# Mutational analysis of a minibinder against an Mth938-like domain-containing protein

Target, an Mth938-like domain-containing protein from Sphingomonadales (possibly a single domain of it): MELRRDDAGQGPIVTGFAGRGFRVRDDVFPGGLLLSPVRALAWTGAPSPDELTLAVLGDLLDVEPRPEFLLLGTGAGLRQPPRAFVRELEAKGIGVEVMDSRAAARAWGVLRAEERWIVAALLPL

Starting minibinder, 77 residues: QRRRAAEEAARSAEARRYGRSHSLFIRLLKRFAERAPESGMSPEEVTEIYIEFSRDAGNYGDKFSALMQLLNFLEEQ

The site centred on a target helix running from Ala103 to Glu114, flanked by the Val14–Phe17 segment and by strands carrying Phe69, Glu97 and Met99. It combined nonpolar surface with charged residues, including Glu68, Asp100, Arg106 and Arg116. The binder engaged it mainly through helices 1 and 2.

All structures and binding effects described here were computed, and none was measured. Every mutation was made in the binder, and each mutant was built on and compared with the best design up to that point, termed the baseline.

## 1. A33V

Predicted affinity for the target increased following A33V, with the starting design as reference. In binder helix 1, Ala33 had touched only target Ala103, whereas Val33 also reached Arg106 and Ala107. Binder Ala36 lost its contact with target Arg106. The added methyl groups probably filled space left by the small alanines of the target helix. A33V was carried forward.

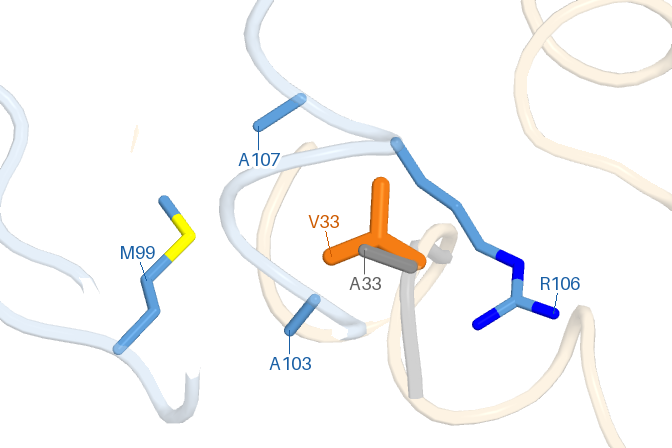
A33V beside target Met99, Ala103, Arg106 and Ala107, with the old side chain in gray, the new one in orange and target residues in blue. These views use one predicted model apiece and draw its polar contacts as dashes; the text counts only contacts that most of the models share.

## 2. P43F/E44D

The P43F/E44D mutant was predicted to bind about as well as the baseline. In binder helix 2, Phe43 kept the proline's contacts with target Val14–Phe17 and Arg106 and added Ala105, while the shorter Asp44 nearly lost touch with target Thr15. The backbone hydrogen bond from binder Met41 to target Arg106 disappeared, and binder Glu34 approached the similarly charged target Asp100. Gains and losses may have cancelled, and the baseline was unchanged.

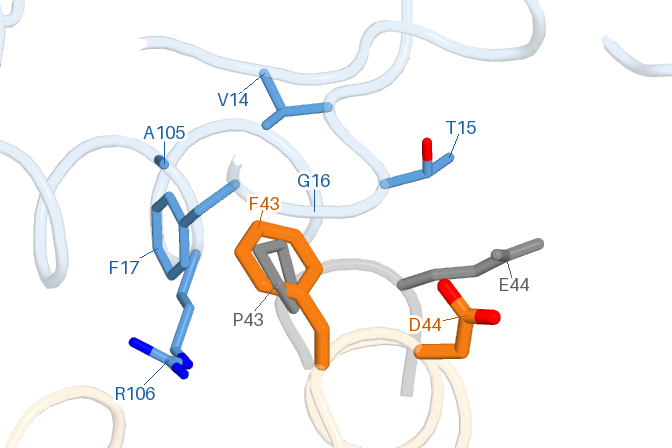
P43F/E44D with target Val14–Phe17, Ala105 and Arg106.

## 3. F25M

With F25M, interaction with the target was predicted to be strongly disfavoured. Phe25 in binder helix 1 had rested against target Leu111, but Met25 lay against Glu114 instead, and binder Tyr18 lost its hydrogen bond to target Glu68. Trading a rigid ring on a nonpolar partner for a flexible chain beside a charged one plausibly loosened the fit. The mutation was discarded.

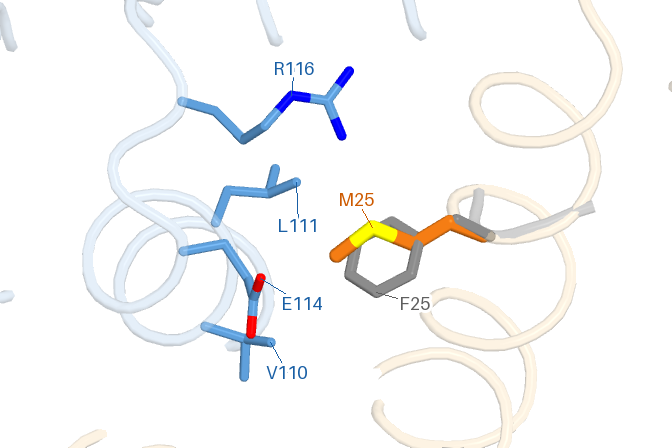
F25M with target Val110, Leu111, Glu114 and Arg116.

## 4. K30R/P43F

The computed change in binding for K30R/P43F was an increase. In binder helix 1, Arg30 stayed against target Met99 but lacked the lysine's hydrogen bond to the Val98 backbone. Binder Phe43 again added target Ala105. Binder Met41 and Val46 lost their interactions with target Arg106, binder Glu44 left target Thr15, and binder Glu34 neared target Asp100.

Broader aromatic packing may have outweighed these losses, but neither mutation was tested alone, and P43F had given no net gain alongside E44D. Both K30R and P43F entered the baseline.

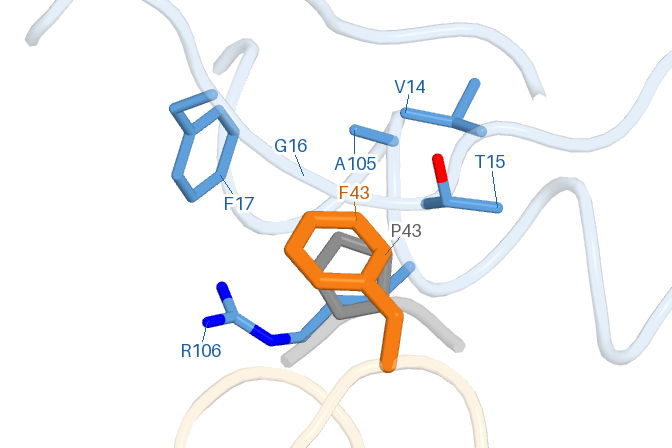
P43F with target Val14–Phe17, Ala105 and Arg106.

## 5. A5P/G58K

Relative to the baseline, modelled affinity rose following A5P/G58K. Both positions lay in binder loops and made no persistent contact with the target before or after mutation, so the contacts did not explain the gain. Introducing proline and replacing glycine both tend to restrict a backbone, which made an indirect effect conceivable. The pair was retained.

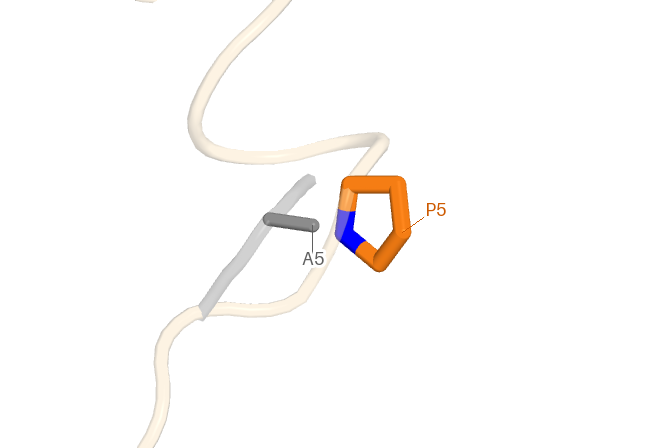
A5P, with the old binder superimposed on the new pose and no target residue near enough to draw.

## 6. P37K/I51L

As for P37K/I51L, this mutant was predicted to bind far worse than the baseline. At the end of binder helix 1, Lys37 kept the proline's contact with target Arg106 and added Arg102. In helix 2, Leu51 touched target Ala113 as isoleucine had. A positive charge beside two arginines was a plausible liability, although the altered branching at position 51 could also have contributed. Neither mutation was kept.

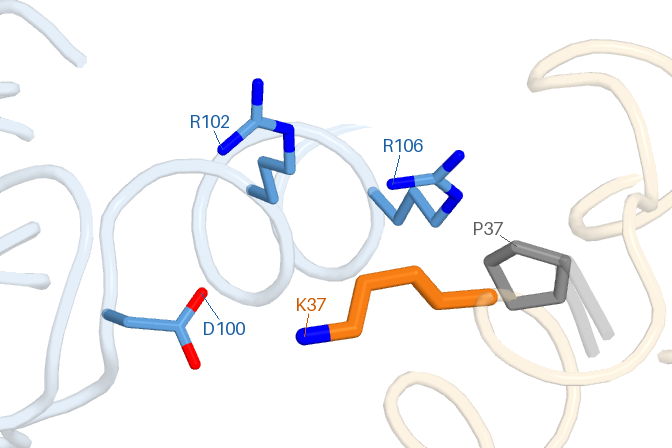
P37K with target Asp100, Arg102 and Arg106.

## 7. F25M/R30Y

In the F25M/R30Y mutant, binding was predicted to be disfavoured. Binder Arg30 had contacted target Met99, while Tyr30 also reached Leu78 and Ala103 and formed hydrogen bonds with Asp100, including its backbone. Binder Phe25 had grazed target Leu111 and Arg116, and Met25 grazed only the latter. Binder Lys63 lost its packing against target Glu114.

Because F25M alone had been damaging in an earlier baseline, it may have masked any benefit of the tyrosine's extra contacts. The pair was rejected.

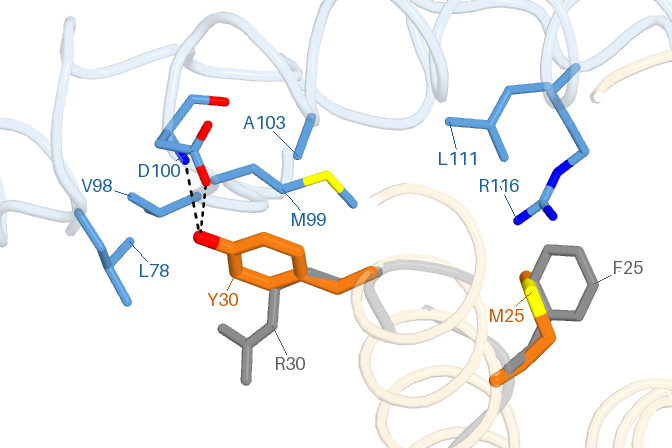
F25M/R30Y with target Leu78, Val98, Met99, Asp100, Ala103, Leu111 and Arg116.

## 8. L29E/S54F

For L29E/S54F, the computed change in binding was a large decrease. Leu29 in binder helix 1 had sat against target Ala107, Val110 and Leu111, whereas Ser54 in helix 2 had only brushed target Glu114. The mutant could not be placed reliably, leaving its contacts unknown. Burying a carboxylate on a nonpolar patch was the likelier cause, though the bulky phenylalanine could not be excluded. The baseline stood.

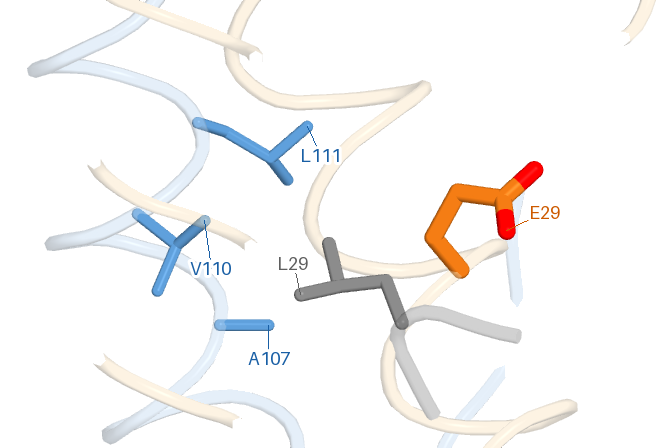
L29E, superimposed on the earlier design's pose, with target Ala107, Val110 and Leu111.

## 9. L29I/P37V

Predicted affinity fell far below the baseline following L29I/P37V. Binder Ile29 retained target Ala107 but lost Val110 and Leu111, and the binder shifted on the target. Binder Val37 still contacted target Arg106. Isoleucine branches closer to the backbone than leucine, so the lost contacts suggested that shape mattered alongside hydrophobicity, although the two mutations were not separated. Both were dropped.

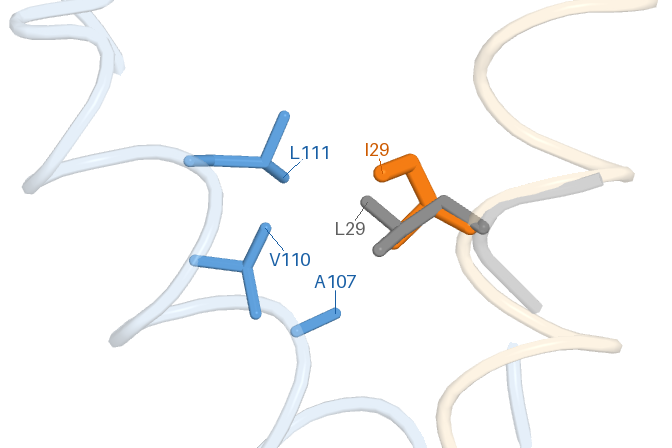
L29I with target Ala107, Val110 and Leu111.

## 10. R30A

The R30A mutant was expected to bind less well than the baseline. Binder Ala30 still touched target Met99, as arginine had, so no contact partner was lost. The long aliphatic portion of arginine presumably covered the methionine more fully than a methyl group could. Arg30 was retained.

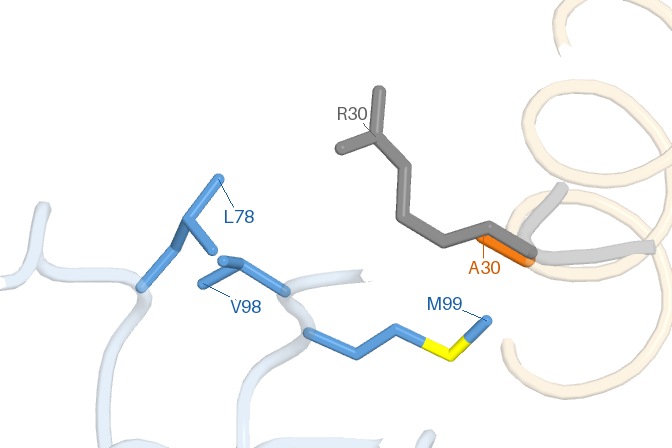
R30A with target Leu78, Val98 and Met99.

## 11. Y50Q

With Y50Q, the modelled interaction was heavily disfavoured. Tyr50 in binder helix 2 had lain against target Val110 and Glu114 and formed a hydrogen bond to the latter. Gln50 touched target Gly109 and Val110 but no longer engaged Glu114, and the binding orientation changed. Tyrosine probably suited this mixed surface by offering a ring to the valine and a hydroxyl to the carboxylate. It stayed in the baseline.

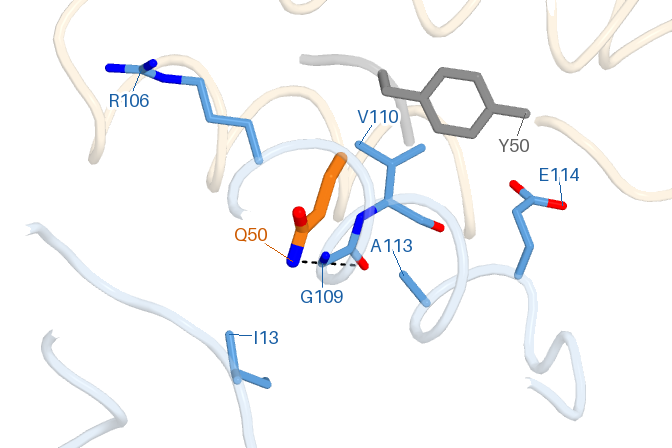
Y50Q with target Ile13, Arg106, Gly109, Val110, Ala113 and Glu114.

## 12. I26F

The computed change in binding for I26F was negligible. In binder helix 1, Phe26 kept the isoleucine's contact with target Glu97 and added Phe69 and Leu111. Binder Phe25 and Leu29 gained packing against target Leu111 and Met99, respectively, and binder Tyr60 formed a hydrogen bond to target Glu68. However, binder His22 lost both its contact with target Phe69 and its hydrogen bond to Arg116. The larger ring apparently gained ground at a neighbour's expense, and it was not adopted.

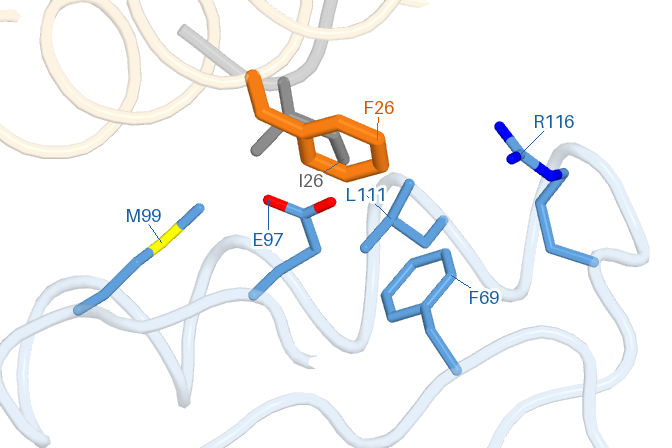
I26F with target Phe69, Glu97, Met99, Leu111 and Arg116.

## 13. L29K

Following L29K, predicted affinity dropped sharply from that of the baseline. Binder Leu29 had covered target Ala107, Val110 and Leu111, and no dependable complex was obtained with lysine in its place. This single mutation supported the inference from L29E/S54F that the nonpolar patch accommodated charge poorly. Leucine was kept.

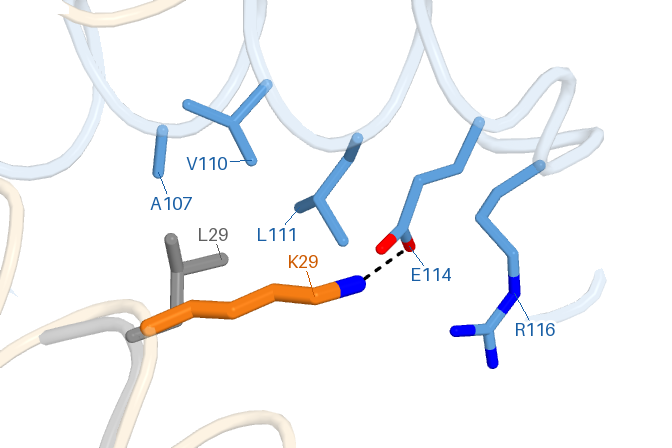
L29K with target Ala107, Val110, Leu111, Glu114 and Arg116.

## 14. H22Y/K63L

The H22Y/K63L mutant was predicted to bind much more weakly than the baseline. In binder helix 1, Tyr22 remained against target Phe69 but lacked the histidine's hydrogen bonds to Glu97 and Arg116. In helix 3, Leu63 still touched target Glu114 but could not reproduce the lysine's salt bridge. The loss of polar partners was a likely cause, although each mutation's share was unresolved. Neither was carried forward.

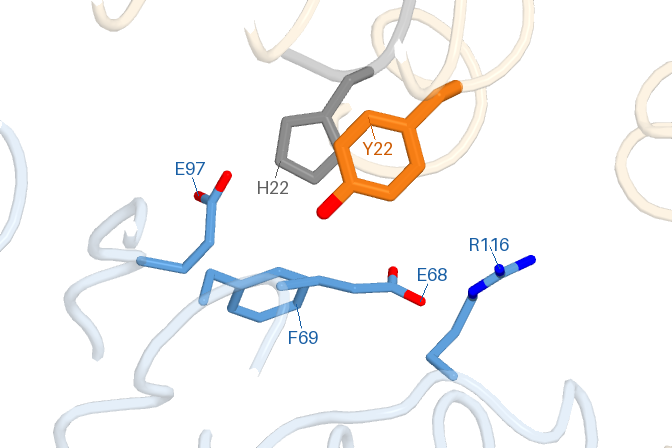
H22Y with target Glu68, Phe69, Glu97 and Arg116.

## 15. P37G

With P37G, interaction with the target was predicted to be favoured. Binder Pro37 had pressed against target Arg106, whereas Gly37 scarcely reached it, so direct contacts did not account for the improvement. Glycine may have relieved backbone strain at the end of helix 1, a location where it commonly allows a turn. P37G joined the baseline.

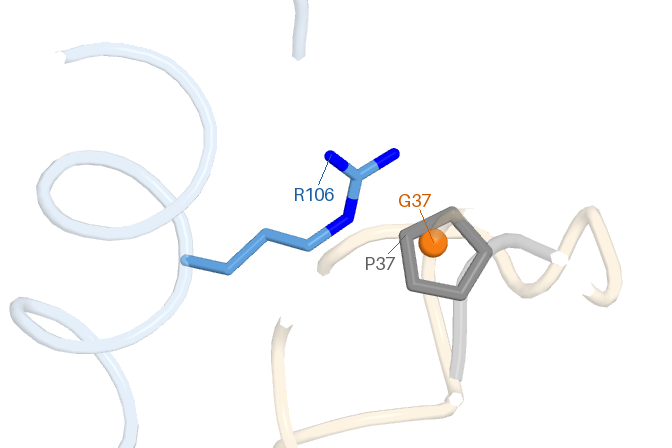
P37G with target Arg106.

## 16. R30F/F43W

For R30F/F43W, the computed effect was a large loss of binding. Binder Arg30 had contacted target Met99, and binder Phe43 had fitted among target Val14–Phe17, Ala105 and Arg106. The mutant's placement was too uncertain to assign new contacts. Tryptophan may have been too large for that recess, or phenylalanine may have fitted poorly at position 30. Both mutations were discarded.

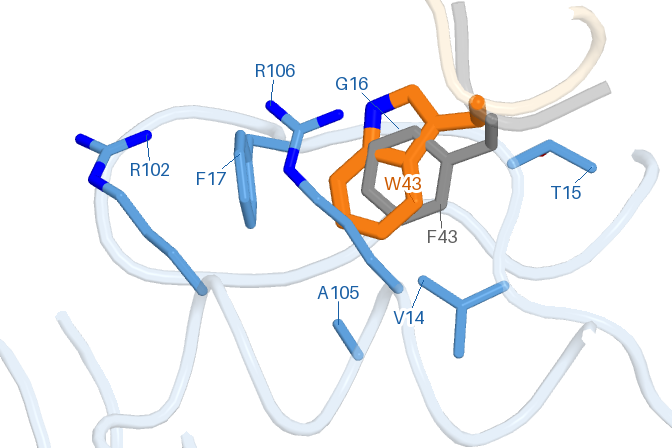
F43W with target Val14–Phe17, Arg102, Ala105 and Arg106.

## 17. V33E

Modelled affinity decreased greatly following V33E, with the baseline as reference. Binder Val33 had nestled against target Ala103, Arg106 and Ala107, and the glutamate mutant yielded no trustworthy binding geometry. Although the arginine offered a potential salt bridge, a longer, charged side chain was probably unsuited to the space by the alanines. Valine was retained.

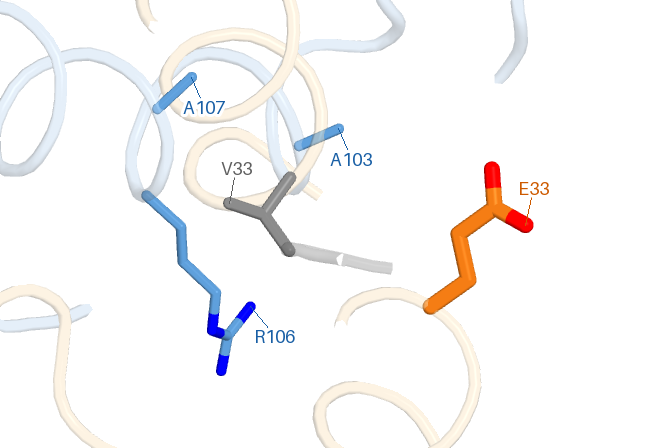
V33E, superimposed on the earlier design's pose, with target Ala103, Arg106 and Ala107.

## Final design and target preferences

The best design overall was mutant 15: QRRRPAEEAARSAEARRYGRSHSLFIRLLRRFVERAGESGMSFEEVTEIYIEFSRDAKNYGDKFSALMQLLNFLEEQ

It carried A5P/K30R/A33V/P37G/P43F/G58K, had a confidently modelled interface and was predicted to bind far better than the starting design.

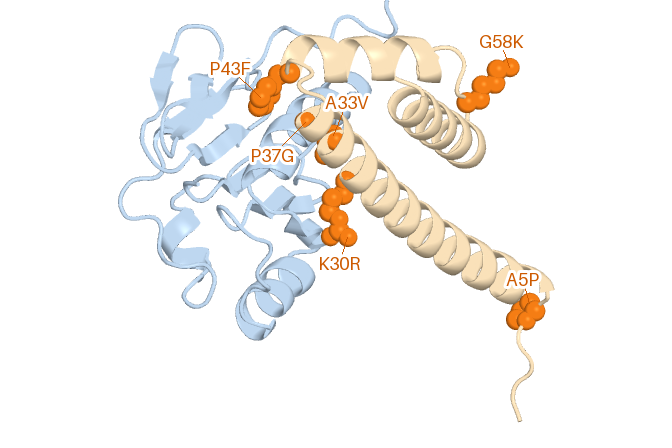
The whole final complex, with the target in pale blue, the binder in pale orange and side chains that differ from the start as orange spheres.

The predictions favoured a closely fitted nonpolar centre, with binder Leu29 on target Ala107, Val110 and Leu111, and binder Val33 beside target Ala103 and Ala107. Phenylalanine was preferred to methionine at binder position 25, and arginine to alanine at position 30, while position 26 accepted isoleucine or phenylalanine. Binder Phe43 lay between the target helix and the Val14–Phe17 segment, although its contribution was never isolated.

Around this centre, the favoured designs kept specific polar pairings: binder His22 with target Glu97 and Arg116, and binder Tyr50 and Lys63 with target Glu114. Binder Gly37 and the Pro5/Lys58 pair improved predicted binding with little or no direct contact.

The predictions argued against charge at binder positions 29 and 33 and against glutamine at position 50. Less certainly, because they were tested only in double mutants, Ile29, Lys37, Trp43 and the loss of the polar pairings at positions 22 and 63 were also disfavoured. Overall, the predictions favoured side chains matched to the local shape and polarity of the target over those that simply touched more of it.